The target is the sulfur carrier protein TusA: MTDFTPDAILDATGLNCPEPVMMLHQHVRNLAAGGLLKVIATDPSTRRDIPKFCNFLGHELLQQQEDAGTFLYWIRKKAD

The starting antibody Fv, numbered sequentially along each chain: VH: QVQLVQSGAEVKKPGSSVKVSCKASGYTFLKYLMHWVRQAPGQGLEWMGIILPVLGYSYYNQRFKGRVTITADESTSTAYMELSSLRSEDTAVYYCARDEGEDFYFAYWGQGTLVTVSS VL: DIVMTQTPLSLSVTPGQPASISCRSSQSLVDTFGYTQLHWYLQKPGQSPQLLIYKVSNRASGVPDRFSGSGSGTDFTLKISRVEAEDVGVYYCMQDPDLVPTFGQGTKLEIK

Every structure and binding effect here is a computational prediction, with no experimental measurement behind it.

## Mutant 1: light 97 and 98

Carrying light proline 97 to alanine and light aspartate 98 to glycine, the antibody is predicted to bind worse than the starting sequence, which remains our working design. Light Pro97 originally grazes target Gln26 and Arg29, while the backbone of light Asp98 hydrogen-bonds to that glutamine. The mutant has no reliable pose, but losing proline and adding glycine may loosen CDR-L3.

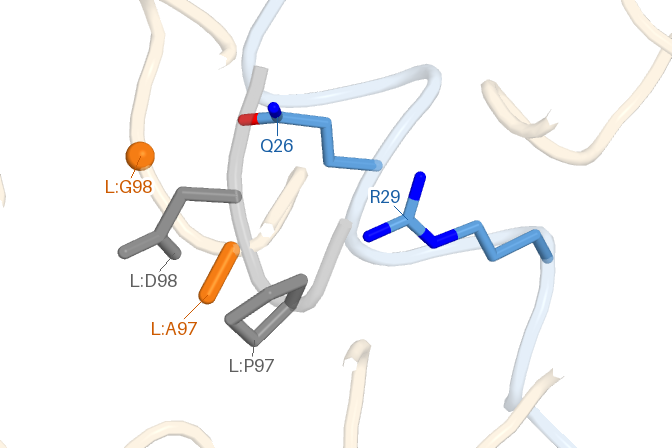
Light proline 97 to alanine and aspartate 98 to glycine, old side chains gray and new orange, beside target Gln26 and Arg29 in blue. The close-ups each come from a single predicted structure, whose polar contacts are dashed; only those that persist from model to model count as bonds in the text.

## Mutant 2: heavy 31, light 99

Introduced together, heavy lysine 31 to tryptophan and light leucine 99 to glutamate are a large setback for predicted binding. In the working design, heavy Lys31 rests against target Leu57, and light Leu99 against target Met22 and Gln26. The new contacts are uncertain, though a bulky ring or a charge beside methionine could be costly.

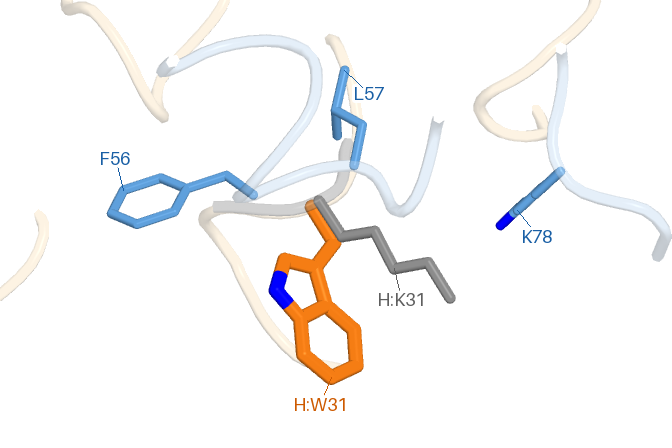
Heavy lysine 31 to tryptophan, near target Phe56, Leu57 and Lys78.

## Mutant 3: heavy 104, light 37 and 96

Should heavy phenylalanine 104 to asparagine, light glutamine 37 to tyrosine and light aspartate 96 to tryptophan be adopted, the target is expected to be held more weakly. Light Gln37 only brushes target Asn30, but heavy Phe104 covers target His25 and Arg29, and light Asp96 forms a salt bridge with that arginine. No dependable pose emerges, possibly because the arginine loses two partners.

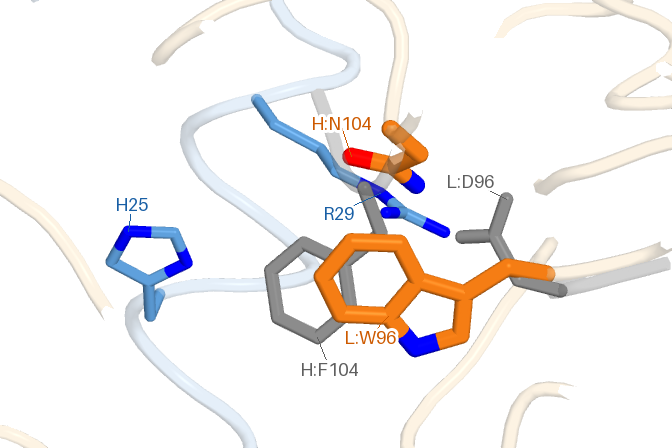
Heavy phenylalanine 104 to asparagine and light aspartate 96 to tryptophan, overlaid on the earlier pose with target His25 and Arg29.

## Mutant 4: heavy 52, light 31

The computed outcome of heavy leucine 52 to tryptophan and light aspartate 31 to threonine is a complex of about unchanged stability. The tryptophan keeps leucine's contact with target Met22 and also reaches His25. The threonine touches target Asn30 without the old hydrogen bond, and heavy Leu55 loses target Asp49. These changes may cancel, and neither mutation is kept.

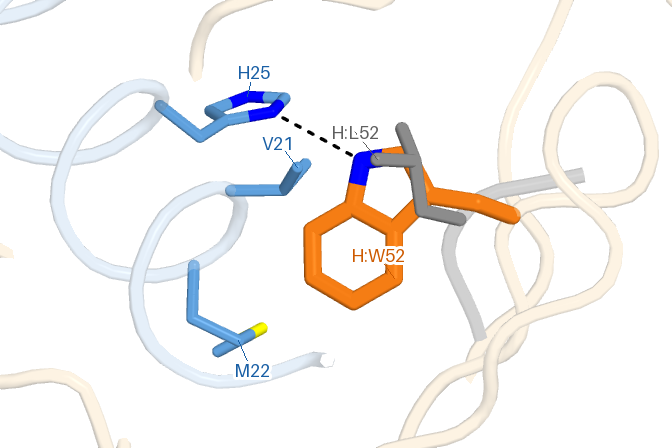
Heavy leucine 52 to tryptophan, beside target Val21, Met22 and His25.

## Mutant 5: heavy 55 and 57

After heavy leucine 55 to methionine and heavy tyrosine 57 to arginine, the antibody is predicted to hold on more loosely than the working design. Heavy Leu55 normally sits against target Val21, Asp49 and Lys52. Heavy Tyr57 lies on target Cys17 and Pro18 and hydrogen-bonds to Arg48 and Asp49. The mutant cannot be placed confidently, but arginine may be a poor substitute for a ring that both packs and bonds.

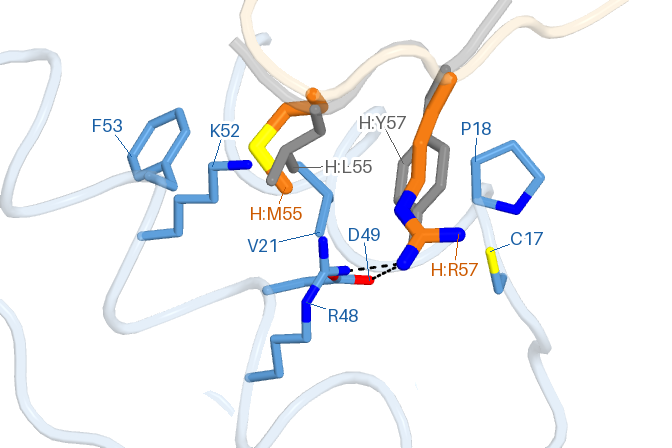
Heavy leucine 55 to methionine and tyrosine 57 to arginine, around target Pro18, Val21, Arg48 and Asp49.

## Mutant 6: heavy 30 and 55, light 33

Carrying heavy leucine 30 to isoleucine, heavy leucine 55 to asparagine and light phenylalanine 33 to serine, the antibody is predicted to bind worse. All three original side chains supply nonpolar surface: heavy Leu30 to target Phe56, heavy Leu55 around target Val21, and light Phe33 to target Ala8, His27 and Asn30. The two polar replacements probably sacrifice packing, although the pose is unresolved.

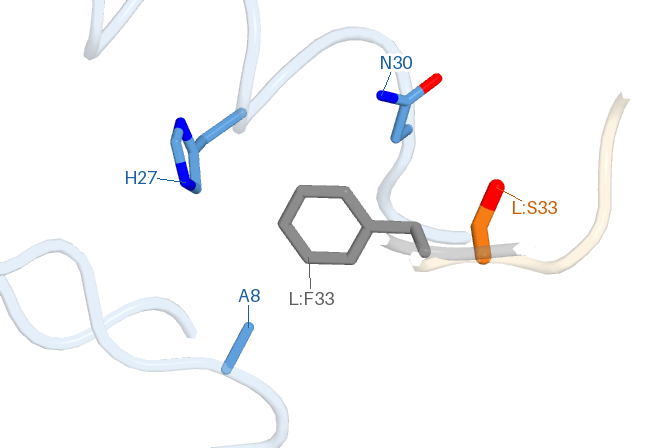
Light phenylalanine 33 to serine, overlaid on the earlier pose with target Ala8, His27 and Asn30.

## Mutant 7: heavy 31, light 99

Introduced as a pair, heavy lysine 31 to tyrosine and light leucine 99 to glutamine are a setback for modelled binding. Without a trustworthy pose, the fate of the contacts with target Leu57, Met22 and Gln26 is unknown. As in mutant 2, an aromatic and a polar replacement arrive together, so either could be responsible.

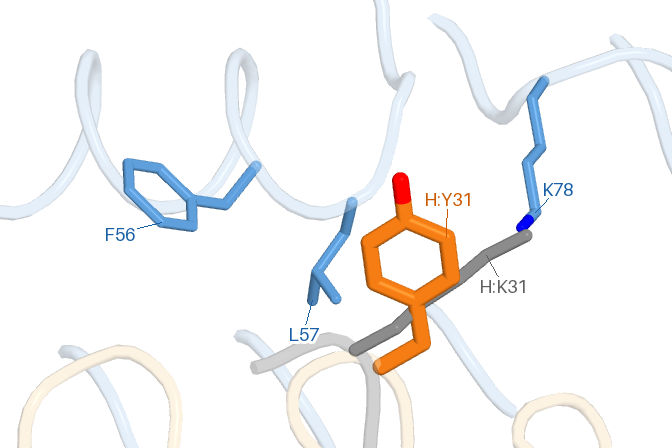
Heavy lysine 31 to tyrosine, near target Phe56, Leu57 and Lys78.

## Mutant 8: heavy 54 and 55, light 97

Should heavy valine 54 to leucine, heavy leucine 55 to phenylalanine and light proline 97 to valine be adopted, the target is expected to be held more tightly. Heavy Leu54 preserves the backbone hydrogen bond to target Lys52 and the packing against Lys52 and Phe56. Heavy Phe55 keeps leucine's partners and adds target Phe53, while light Val97 makes no lasting contact.

Nearby, heavy Leu52 gains target Val21, and heavy Tyr59 meets target Pro18 and hydrogen-bonds to Glu19, though heavy Phe104 loses target Arg29. Fuller hydrophobic packing by CDR-H2 is a plausible explanation, but no mutation is tested alone. All three enter the working design.

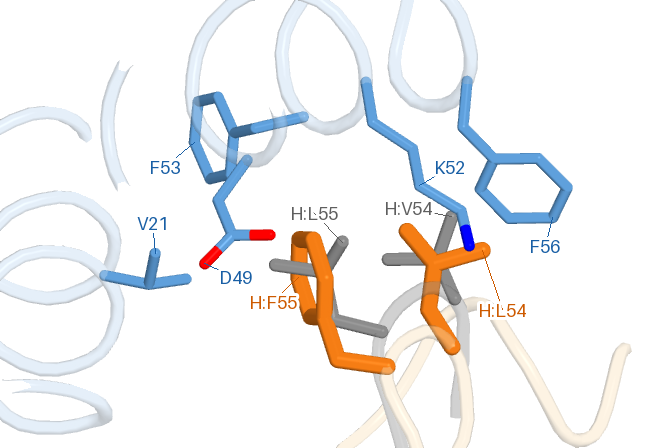
Heavy valine 54 to leucine and leucine 55 to phenylalanine, with target Val21, Lys52, Phe53 and Phe56.

## Mutant 9: heavy 52 and 54

The computed outcome of heavy leucine 52 to tryptophan and heavy leucine 54 to isoleucine is a greatly destabilized complex. The two leucines cover target Val21, Met22, Lys52 and Phe56, and their replacements yield no convincing pose. Since mutant 4 tolerates this tryptophan, the trouble may be the isoleucine, or crowding in a loop that now carries heavy Phe55.

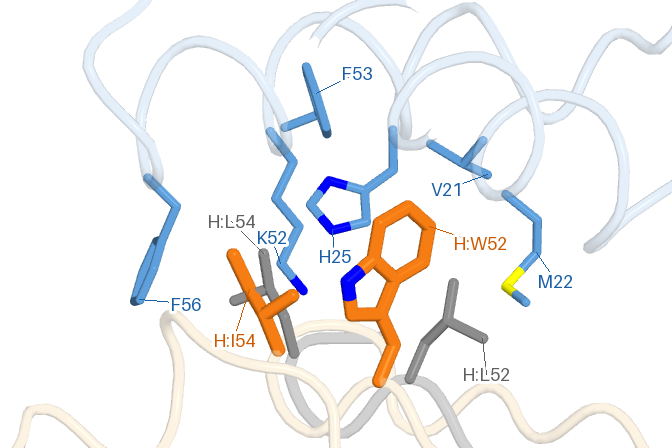
Heavy leucine 52 to tryptophan and leucine 54 to isoleucine, with target Val21, Met22, Lys52 and Phe56.

## Mutant 10: heavy 52 and 54 again

After heavy leucine 52 to aspartate and heavy leucine 54 to tryptophan, the predicted grip is looser than the working design's. The aspartate trades packing against target Val21 and Met22 for a hydrogen bond to His25. The tryptophan still touches target Lys52 and Phe56, but the backbone bond is gone. One new polar contact apparently does not repay these losses.

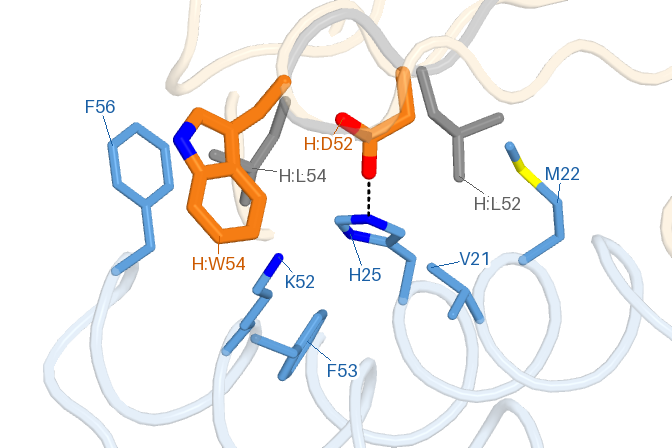
Heavy leucine 52 to aspartate and leucine 54 to tryptophan, with target Met22, His25, Lys52 and Phe56.

## Mutant 11: heavy 103, light 37

Carrying heavy aspartate 103 to glutamine and light glutamine 37 to methionine, the antibody is predicted to bind better than the working design. Heavy 103 only skims target Arg29 and Asn30 before and after. Light Gln37, by now resting on target Arg29, gives way to a methionine that just reaches target Asn30. The contacts do not explain the gain. Both mutations carry forward.

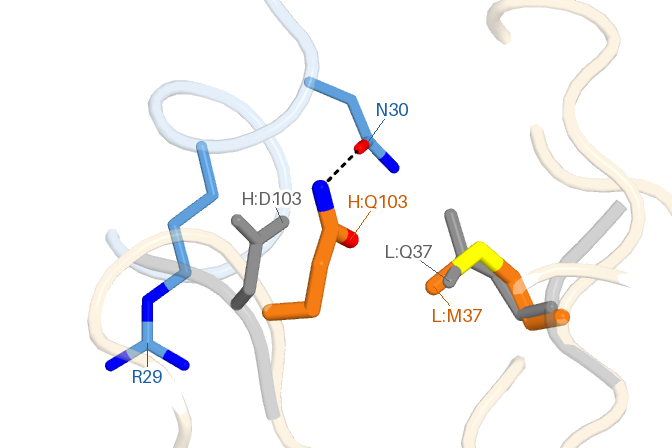
Heavy aspartate 103 to glutamine and light glutamine 37 to methionine, near target Arg29 and Asn30.

## Mutant 12: heavy 99, light 98

Introduced into the working design, heavy aspartate 99 to glycine and light aspartate 98 to threonine improve predicted binding, and both are kept. Each gives up a contact: heavy 99 its salt bridge with target Arg29, and light 98 its backbone bond to target Gln26.

Their neighbours gain, however. Heavy Gln103 and light Asp96 add hydrogen bonds with target Arg29, and heavy Phe104 settles on target His25, while some contacts with target Glu19, Val21 and His27 disappear. The benefit may come from the loops reseating themselves.

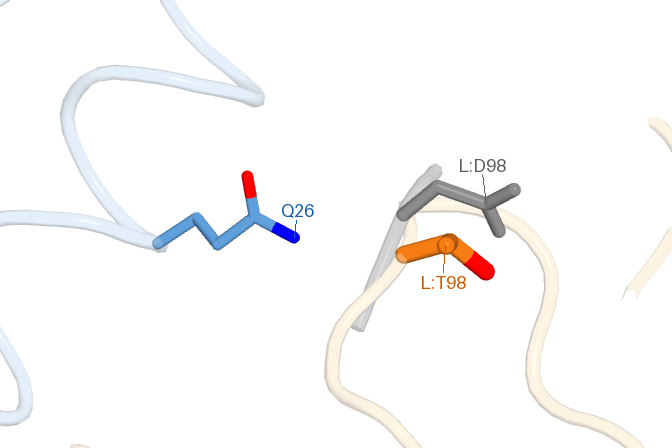
Light aspartate 98 to threonine, beside target Gln26.

## Mutant 13: heavy 52, light 32

Should heavy leucine 52 to isoleucine and light threonine 32 to lysine be adopted, the target is expected to be held about equally tightly. Like leucine, isoleucine covers target Val21, Met22 and His25. The lysine turns a faint touch on target His27 into packing and a hydrogen bond, and also bonds to the backbone of target Ile9. Light Leu99 loses target Met23, perhaps offsetting this. The working design stays.

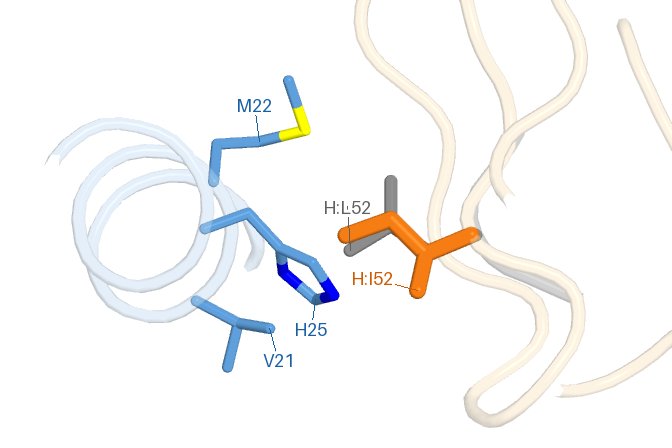
Heavy leucine 52 to isoleucine, beside target Val21, Met22 and His25.

## Mutant 14: heavy 57 and 103, light 97

The computed outcome of heavy tyrosine 57 to arginine, heavy glutamine 103 to aspartate and light valine 97 to glutamine is a less stable complex. The arginine stays on target Cys17 and Pro18 but lacks tyrosine's bonds to Arg48 and Asp49. Heavy 103 loses hydrogen bonds to target Arg29 and Asn30, and light 97 the backbone bond it has acquired to target Gln26. Heavy Glu102 swaps its salt bridge with target Lys77 for contacts with His25 and Val28. The polar losses probably outweigh the gains.

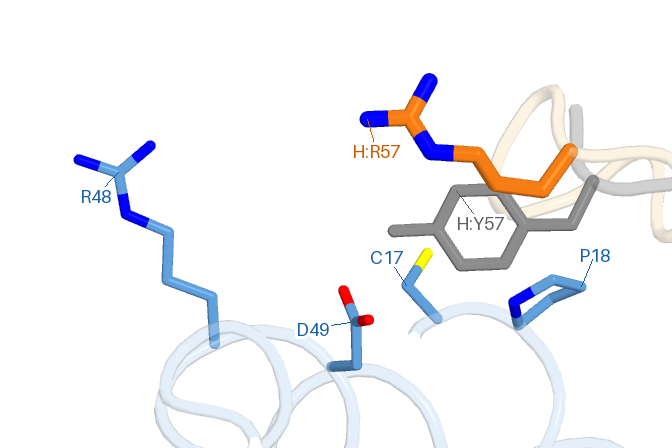
Heavy tyrosine 57 to arginine, with target Cys17, Pro18, Arg48 and Asp49.

## Mutant 15: heavy 57, light 33

After heavy tyrosine 57 to histidine and light phenylalanine 33 to tyrosine, the modelled hold is about as tight as the working design's. Histidine retains the packing against target Cys17 and Pro18 and the bond to Asp49, but not the bond to Arg48. Light Tyr33 keeps phenylalanine's contacts and adds a hydrogen bond to target His27, which may compensate. Neither is adopted.

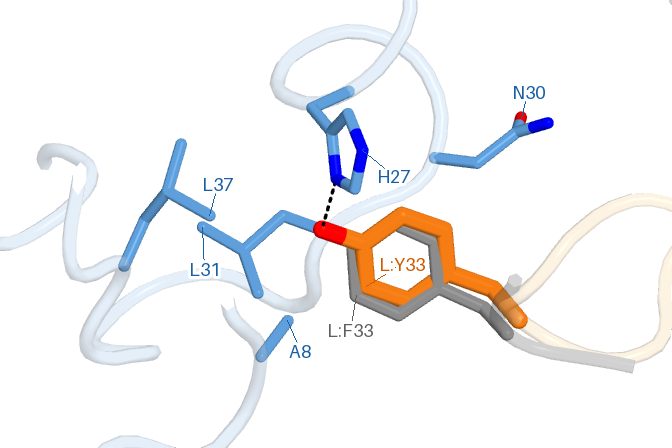
Light phenylalanine 33 to tyrosine, among target Ala8, His27, Asn30 and Leu31.

## Mutant 16: heavy 103 and 104

Carrying heavy glutamine 103 to glutamate and heavy phenylalanine 104 to tryptophan, the antibody is predicted to bind like the working design. Glutamate drops the hydrogen bonds to target Arg29 and Asn30, and the larger ring exchanges target His25 and Arg29 for Met22 while keeping Gln26. CDR-L3 rearranges its backbone bonds to target Gln26, possibly making up the difference. The pair is left out.

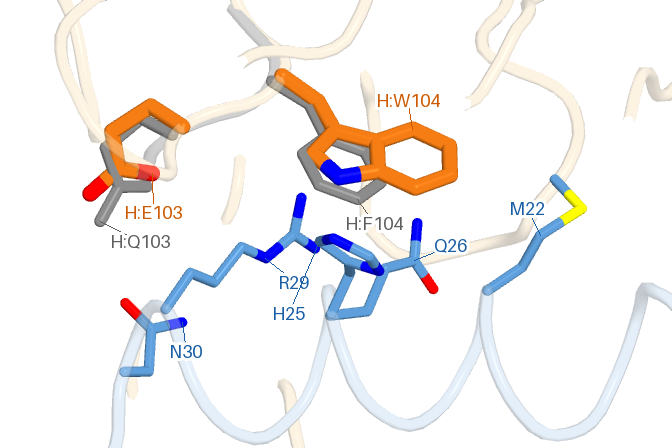
Heavy glutamine 103 to glutamate and phenylalanine 104 to tryptophan, with target Met22, His25, Gln26, Arg29 and Asn30.

## What TusA wants from a binder

The best design overall is mutant 12, which includes the mutations of mutants 8 and 11 and is predicted to bind far better than the start: VH: QVQLVQSGAEVKKPGSSVKVSCKASGYTFLKYLMHWVRQAPGQGLEWMGIILPLFGYSYYNQRFKGRVTITADESTSTAYMELSSLRSEDTAVYYCARGEGEQFYFAYWGQGTLVTVSS VL: DIVMTQTPLSLSVTPGQPASISCRSSQSLVDTFGYTMLHWYLQKPGQSPQLLIYKVSNRASGVPDRFSGSGSGTDFTLKISRVEAEDVGVYYCMQDVTLVPTFGQGTKLEIK

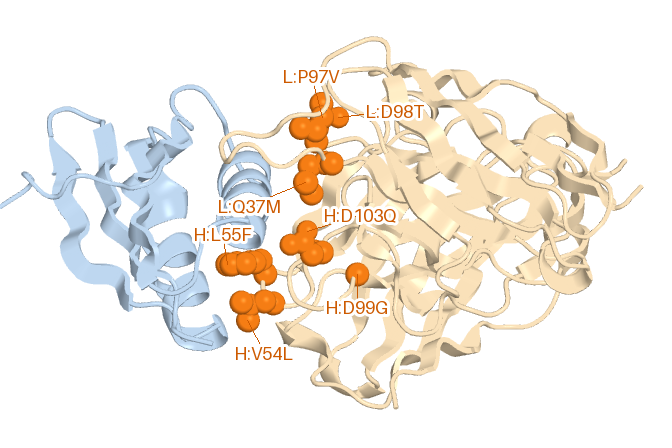
The final complex, with TusA pale blue, the antibody pale orange and side chains that differ from the start as orange spheres.

The predictions favor a well-filled, hydrophobic CDR-H2. That means leucine or isoleucine at heavy 52 over target Val21 and Met22, leucine at heavy 54 against target Lys52 and Phe56, and phenylalanine at heavy 55 reaching target Phe53. Heavy 57 suits a ring that can hydrogen-bond to target Asp49, with heavy Tyr59 alongside on target Pro18 and Glu19.

Around target Arg29 and Asn30, they favor a mix of packing and polar partners: aromatic rings at heavy 104 and light 33, a salt bridge from light Asp96, and hydrogen bonds from neutral heavy Gln103. Light Leu99 adds nonpolar cover for target Met22. The arginine does not seem to need many acids nearby, since the best design sheds three aspartates.

The mutations all come in groups, so the warnings are tentative. The predictions disfavor arginine at heavy 57, aromatics at heavy 31 combined with polar residues at light 99, and isoleucine or tryptophan at heavy 54 alongside changes at heavy 52. Most consistently, they disfavor mutants that put small polar side chains in place of the hydrophobic ones at heavy 52, 55 and 104 or light 33.